# Designing a nanobody against a DUF59 protein

A tryptophan on a helix is the landmark of this site on a DUF59 domain-containing protein from Actinomycetota. The binder is a nanobody. All structures and binding outcomes here are computed, not measured.

Target sequence: MAENVTLTTKGSGDSESEDQEIIGIVWSTLSQVYDPELGIDLVSLGLIYDVSKDGDTVNIKMTLTTPGCPASENLPDMAQLSVSFALKDRAKVNLDVVWDPPWDVSMMNPDTAMGLGF

Starting nanobody: QVQLVESGGGLVQPGGSLRLSCAASGFTSSIIVMAWFRQAPGKEREGVSWLLVYGGSATYVDSVKDRFTISRHNANNTVYLQMNMLKPEDTAIYYCAARVNPGGPGIFRDPDYWGQGTQVTVSS

In silico complex, binder last:
Amino acid sequence: MAENVTLTTKGSGDSESEDQEIIGIVWSTLSQVYDPELGIDLVSLGLIYDVSKDGDTVNIKMTLTTPGCPASENLPDMAQLSVSFALKDRAKVNLDVVWDPPWDVSMMNPDTAMGLGF
Amino acid sequence: QVQLVESGGGLVQPGGSLRLSCAASGFTSSIIVMAWFRQAPGKEREGVSWLLVYGGSATYVDSVKDRFTISRHNANNTVYLQMNMLKPEDTAIYYCAARVNPGGPGIFRDPDYWGQGTQVTVSS
């Protein structure tokens, strides 16, 4: 029988543990959002620049491969909605599109870059 | 104190197998990506495999696809690289690397932490 004594994990760091779980859900969710033109997820494309939590708000910074591209206009909204749906009432989601540093192919998962011919 | 410790390297004949281990300890931030890189003599260090910790996605460079498998042991924060059908061109120092949150752009290119490396030699 497993001794799995709860004393070692007895709720210490519960708020930090919840923050870590929320951060994990965000990254997992973003890895399932795809660029419709490239068919590659946002995380593999290197478009997610930062995920942080401040109080009950998650802040996401992301970029786009090409400013003003019609095919990617909806990506920030798709990402924000997907994360909001995954988190439900656990946190509010703020997503900013940022341009510094400019995205380039070196930010992609190298396997993904090679598959695209880079 | 953050630490990545590789083990499992050695000498093996072509066609053989090795399993590398990377034990991660001392991390206070969430690890986003665990990765294996390698550096052959006279060459630049190159990525081999990446594991996205959240979501469980594993990727590989073409030269090792179907021969190498990256995996993670949940209970002890250990990442493995199972290397099968080894070739002389796989000879290199293999490094474990980790990217944490928050860390900014370049999560595959720019690991935050590196292990000391373990030698793999594939020779007749």

Numbering is sequential along each chain, with no antibody scheme. Every swap is in the nanobody, and each round is compared with the incumbent, the best design so far. Only predicted gains carry forward.

## Serine in place of Gly103

What does a small polar side chain do here in CDR3?

Result: Predicted binding is essentially unchanged. Gly103 grazes target Asp50, whereas the serine's backbone hydrogen-bonds to it, without evident benefit.

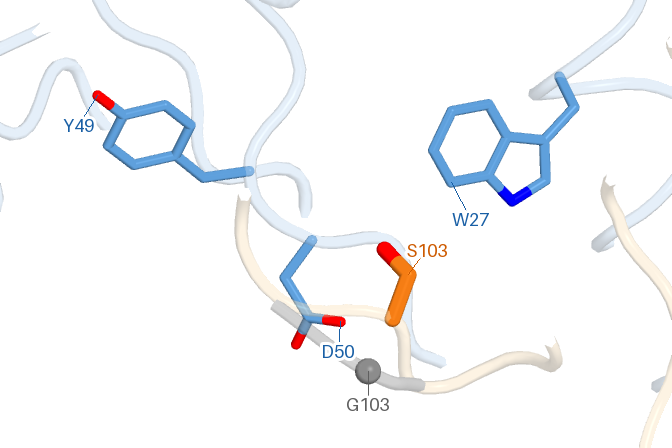
Serine (orange) in place of Gly103 (gray), with target Trp27, Tyr49 and Asp50 (blue). Throughout, dashed lines are the polar contacts of just the one model drawn; the text counts only contacts that most of the models share.

## Glutamate in place of Ser30, histidine in place of Arg109

How does this CDR1 and CDR3 pair fare?

Result: A large predicted loss. Glutamate turns a light touch on target Gln20 into packing against Gln20 and Ile23. Histidine, like arginine, hydrogen-bonds to target Ser106, but rests on Pro110 instead. Binder Lys65 loses its salt bridge to target Asp111, and binder Ile107 leaves target Trp27, which may outweigh the additions.

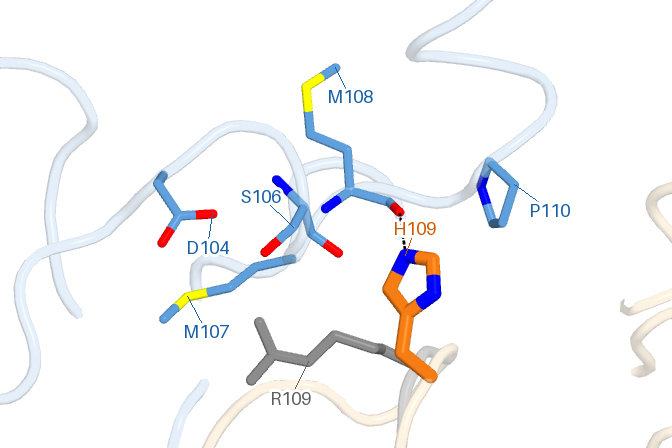
Histidine in place of Arg109, with target Ser106 and Pro110.

## Glycine in place of Arg109

What follows from removing this CDR3 side chain?

Result: The predicted loss is large. Arginine lies against target Ser106 and hydrogen-bonds to it; with glycine, the nanobody cannot be placed reliably. Arginine may anchor the loop or support its shape.

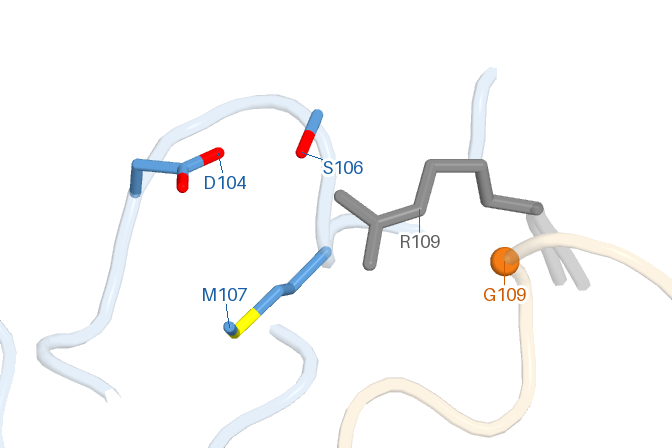
Glycine in place of Arg109, with target Asp104, Ser106 and Met107.

## Lysine in place of Arg99, serine in place of Gly103

What do these CDR3 swaps do together?

Result: They bring a predicted gain, and both enter the incumbent. Ser103 again adds a backbone hydrogen bond to target Asp50. Since serine alone is neutral, lysine seems to matter, by itself or in combination. The contacts do not show why, as neither residue at 99 steadily touches the target.

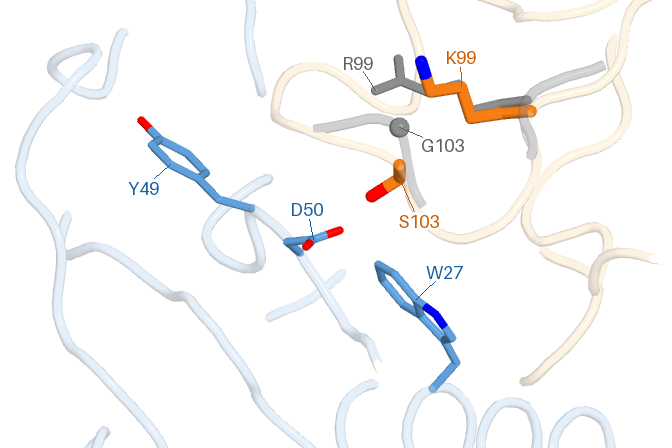
Lysine in place of Arg99 and serine in place of Gly103, with target Tyr49 and Asp50.

## Threonine in place of Ile32 and Pro105, lysine in place of Arg109

How does the interface respond to these CDR1 and CDR3 swaps?

Result: With a large predicted loss. Thr32 and Lys109 retain target Trp27 and Ser106 respectively, though lysine loses target Met107. Pro105 nestles against target Tyr49, Pro101 and Met107, while threonine only brushes Met107, and the nanobody shifts. Lost nonpolar packing is a plausible cause, but no swap is isolated.

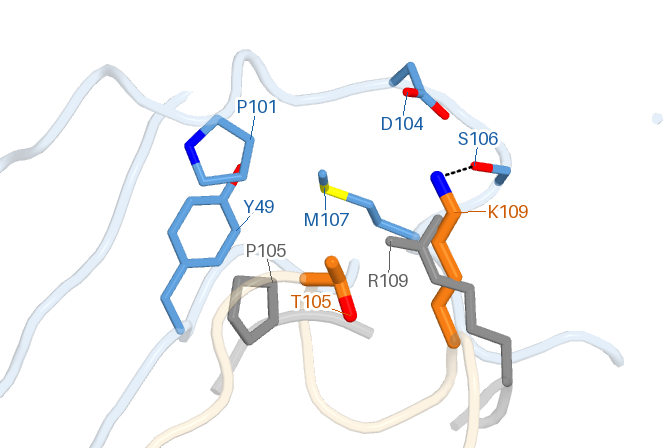
Threonine in place of Pro105 and lysine in place of Arg109, with target Tyr49, Ser106 and Met107.

## Asparagine in place of Ile32, phenylalanine in place of Ile107, methionine in place of Phe108

What happens when these hydrophobic CDR1 and CDR3 residues change?

Result: A large predicted loss follows, with no dependable model of the complex. In the incumbent, both isoleucines lean on target Trp27, and Phe108 covers target Val43, Ser44 and Met108 through Pro110. The swaps may disturb either patch or both.

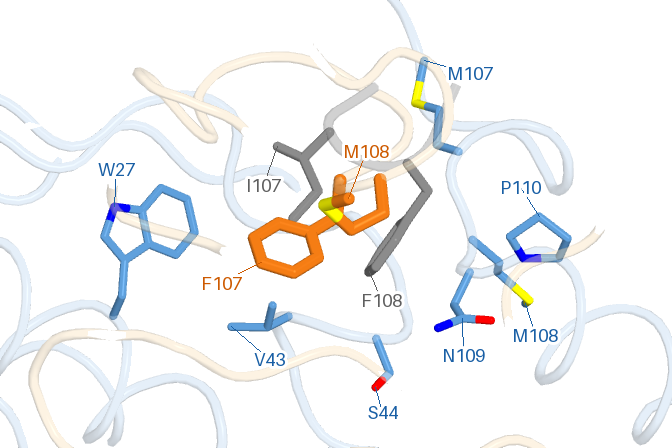
Phenylalanine in place of Ile107 and methionine in place of Phe108, with target Trp27, Val43 and Pro110.

## Isoleucine in place of Tyr54

How does a branched side chain compare with this CDR2 ring?

Result: It causes a large predicted loss. Tyrosine spans target Gly24, Trp27 and Ser28, but isoleucine reaches only Gly24, and the nanobody moves. A broad, flat ring probably fits this helix face better.

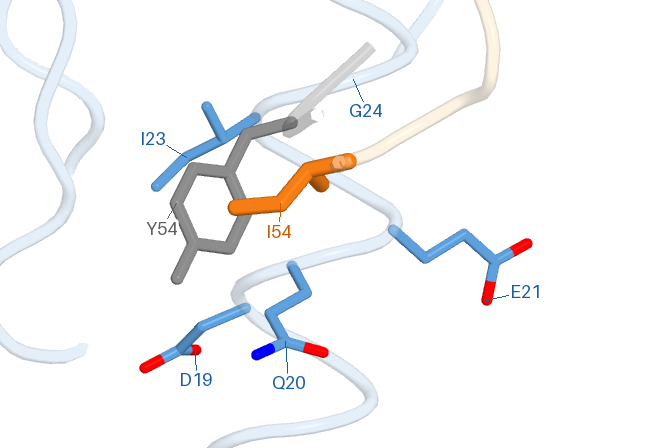
Isoleucine in place of Tyr54, with the old binder overlaid on the new pose beside target Gln20, Ile23 and Gly24.

## Glycine in place of Pro102

What does a more flexible CDR3 backbone bring?

Result: A predicted gain, so Gly102 is kept. Both residues merely skim target Asp50 and Val51, and backbone hydrogen bonds to target Gln20, Tyr49 and Asp50 disappear elsewhere. The contacts do not explain the gain; removing proline may relieve loop strain.

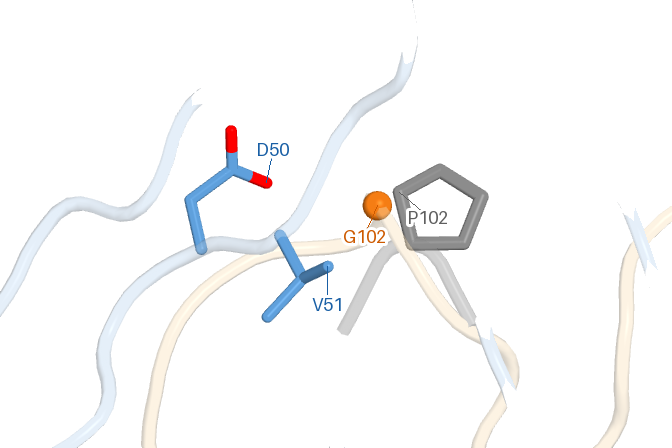
Glycine in place of Pro102, with target Asp50 and Val51.

## Valine in place of Pro105, leucine in place of Ile107, asparagine in place of Phe108

How does this CDR3 trio fare?

Result: The round ends in a large predicted loss and an uncertain placement. The original residues cover target Tyr49, Trp27 and Pro110, among others. Small, polar asparagine seems a poor substitute for a packed ring, though any of the swaps could contribute.

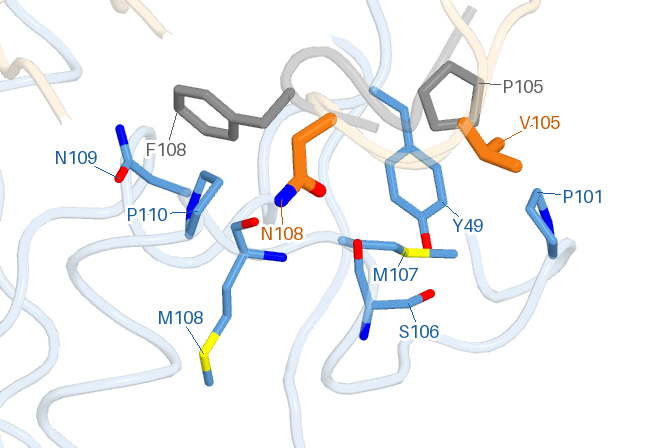
Valine in place of Pro105 and asparagine in place of Phe108, with target Tyr49, Met107 and Pro110.

## Serine in place of Asn101, tyrosine in place of Phe108

What do two hydroxyl groups do in CDR3?

Result: The prediction stays about level. Serine keeps asparagine's hydrogen bonds to target Trp27 and the Val51 backbone, but not its packing on Ile23 and Val51. Tyrosine holds target Met108 through Pro110 while releasing Val43 and Ser44. New backbone bonds from binder Gly102 and Ser103 may compensate.

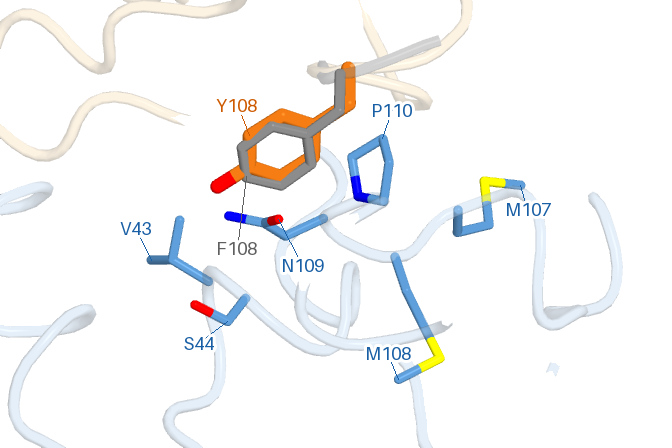
Tyrosine in place of Phe108, with target Val43, Met108 and Pro110.

## Arginine in place of Gly104, glutamine in place of Gly106

What if these CDR3 glycines acquire long side chains?

Result: The design suffers a large predicted loss. Glutamine builds on a faint contact with target Met107 and hydrogen-bonds to Ser106, but arginine loses glycine's light touch on target Tyr49. The nanobody repositions, and its Pro105 leaves target Met107. The loop may need glycine's compactness or backbone freedom.

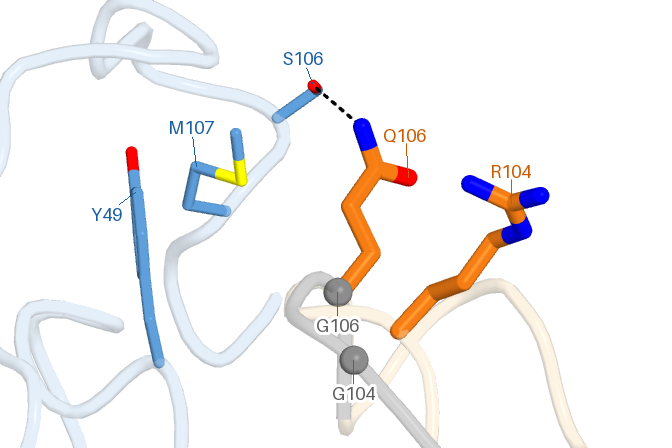
Arginine in place of Gly104 and glutamine in place of Gly106, with target Tyr49, Ser106 and Met107.

## Phenylalanine in place of Tyr54, aspartate in place of Gly55, serine in place of Asn101

What comes of changing CDR2 and CDR3 together?

Result: A predicted gain, and all three join the incumbent. The ring at 54 stays on target Trp27 and Ser28, trading Gly24 for Ser31. Aspartate, like glycine, hardly meets the target. Ser101 preserves both hydrogen bonds, and binder Gly102 gains backbone bonds to target Asp50 and Val51, perhaps because serine leaves more room. No single swap can be credited.

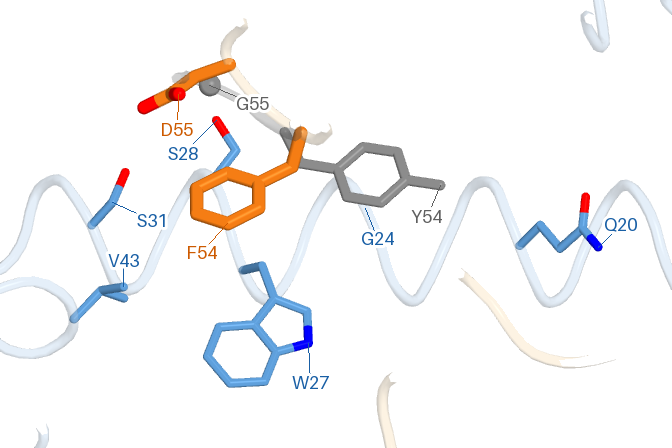
Phenylalanine in place of Tyr54 and aspartate in place of Gly55, with target Trp27, Ser28 and Ser31.

## Isoleucine in place of Thr28, phenylalanine in place of Ile32, aspartate in place of Ser101

What do a bulkier CDR1 and an added CDR3 charge yield?

Result: They yield a large predicted loss. Position 28 loses its marginal contacts, and Phe32 still meets target Trp27. Aspartate keeps the hydrogen bond to target Trp27 but drops the one to Val51. Repulsion from target Asp50 is possible, though the swaps cannot be separated.

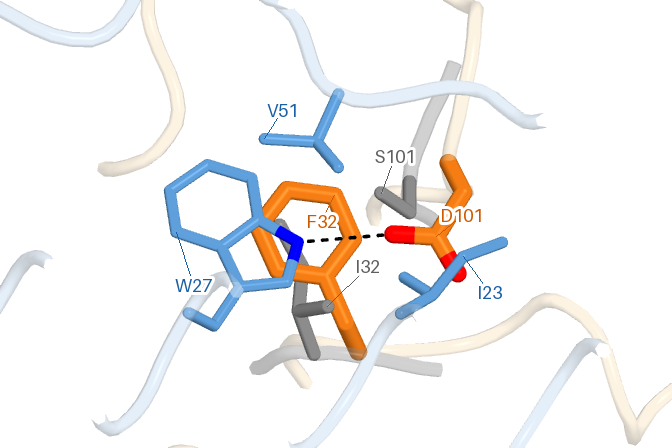
Phenylalanine in place of Ile32 and aspartate in place of Ser101, with target Ile23, Trp27 and Val51.

## Arginine in place of Phe54

How does a positive charge fare at this CDR2 position?

Result: The predicted loss is large. Arginine gives up target Trp27, Ser28 and Ser31 and, like isoleucine earlier, rests only on Gly24. This again suggests that the helix favors an aromatic ring.

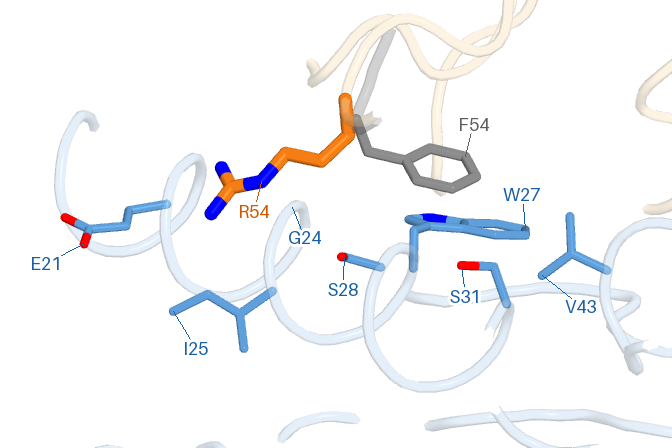
Arginine in place of Phe54, with target Gly24, Trp27, Ser28 and Ser31.

## Proline in place of Ser101

What does a rigid residue do here in CDR3?

Result: It produces a predicted loss. Proline only grazes target Asp50 and Val51. With neither a hydroxyl nor a backbone NH, it forfeits serine's hydrogen bonds to target Trp27 and Val51, the likely cause.

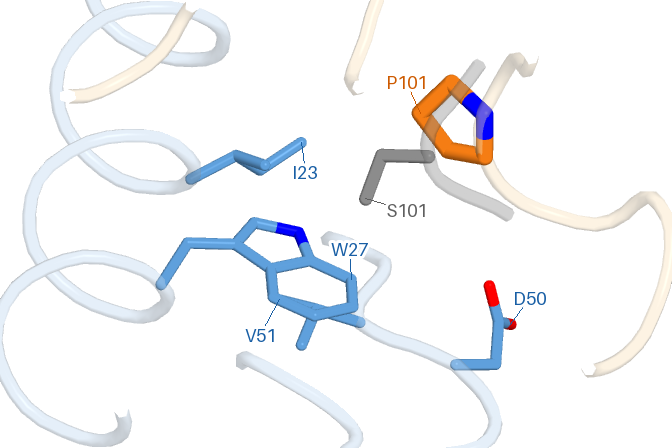
Proline in place of Ser101, with target Trp27, Asp50 and Val51.

## Histidine in place of Gly102

How does a polar ring compare with this CDR3 glycine?

Result: There is little predicted difference, so glycine stays. Histidine exchanges backbone bonds to target Asp50 and Val51 for packing against Ser52, while binder Ser101 adds a backbone bond to target Val51. These changes may offset each other.

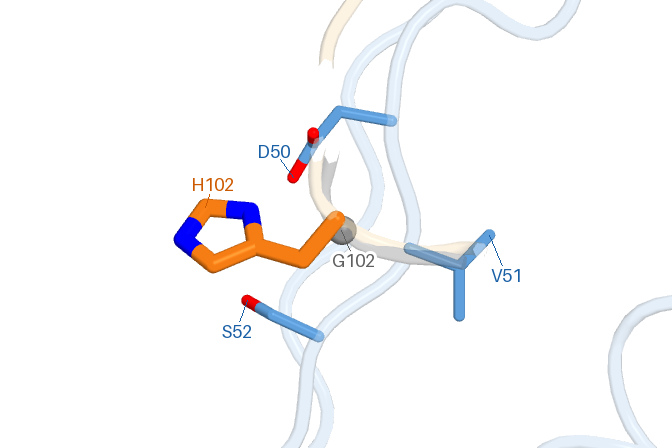
Histidine in place of Gly102, with target Asp50, Val51 and Ser52.

## What this target wants

The best design carries Phe54, Asp55, Lys99, Ser101, Gly102 and Ser103. It shows a large predicted gain over the start, with a confidently modelled interface.

Final nanobody: QVQLVESGGGLVQPGGSLRLSCAASGFTSSIIVMAWFRQAPGKEREGVSWLLVFDGSATYVDSVKDRFTISRHNANNTVYLQMNMLKPEDTAIYYCAAKVSGSGPGIFRDPDYWGQGTQVTVSS

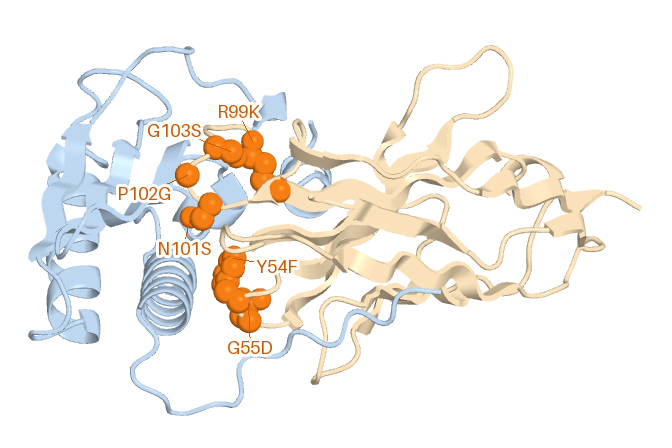
The final complex, target pale blue and binder pale orange, with changed side chains as orange spheres.

The predictions favor surrounding target Trp27 with nonpolar side chains: an aromatic ring at binder position 54, alongside Ile32 and Ile107. Along the strand bearing target Asp50 and Val51, they favor an uncharged hydrogen-bonding residue at binder 101 and a non-proline residue, such as glycine or histidine, at 102.

Binder Pro105 covers target Tyr49 and Met107, a ring at binder 108 covers target Met108 through Pro110, and binder Arg109 holds target Ser106. Binder Trp50, Thr59 and Lys65 also engage target Asn109 through Asp111, but remain untested.

Single swaps argue against isoleucine or arginine at binder 54, proline at 101 or 102, and glycine at 109. Combined swaps suggest, less firmly, leaving binder Ile32 and Gly104 through Ile107 alone and keeping position 108 aromatic.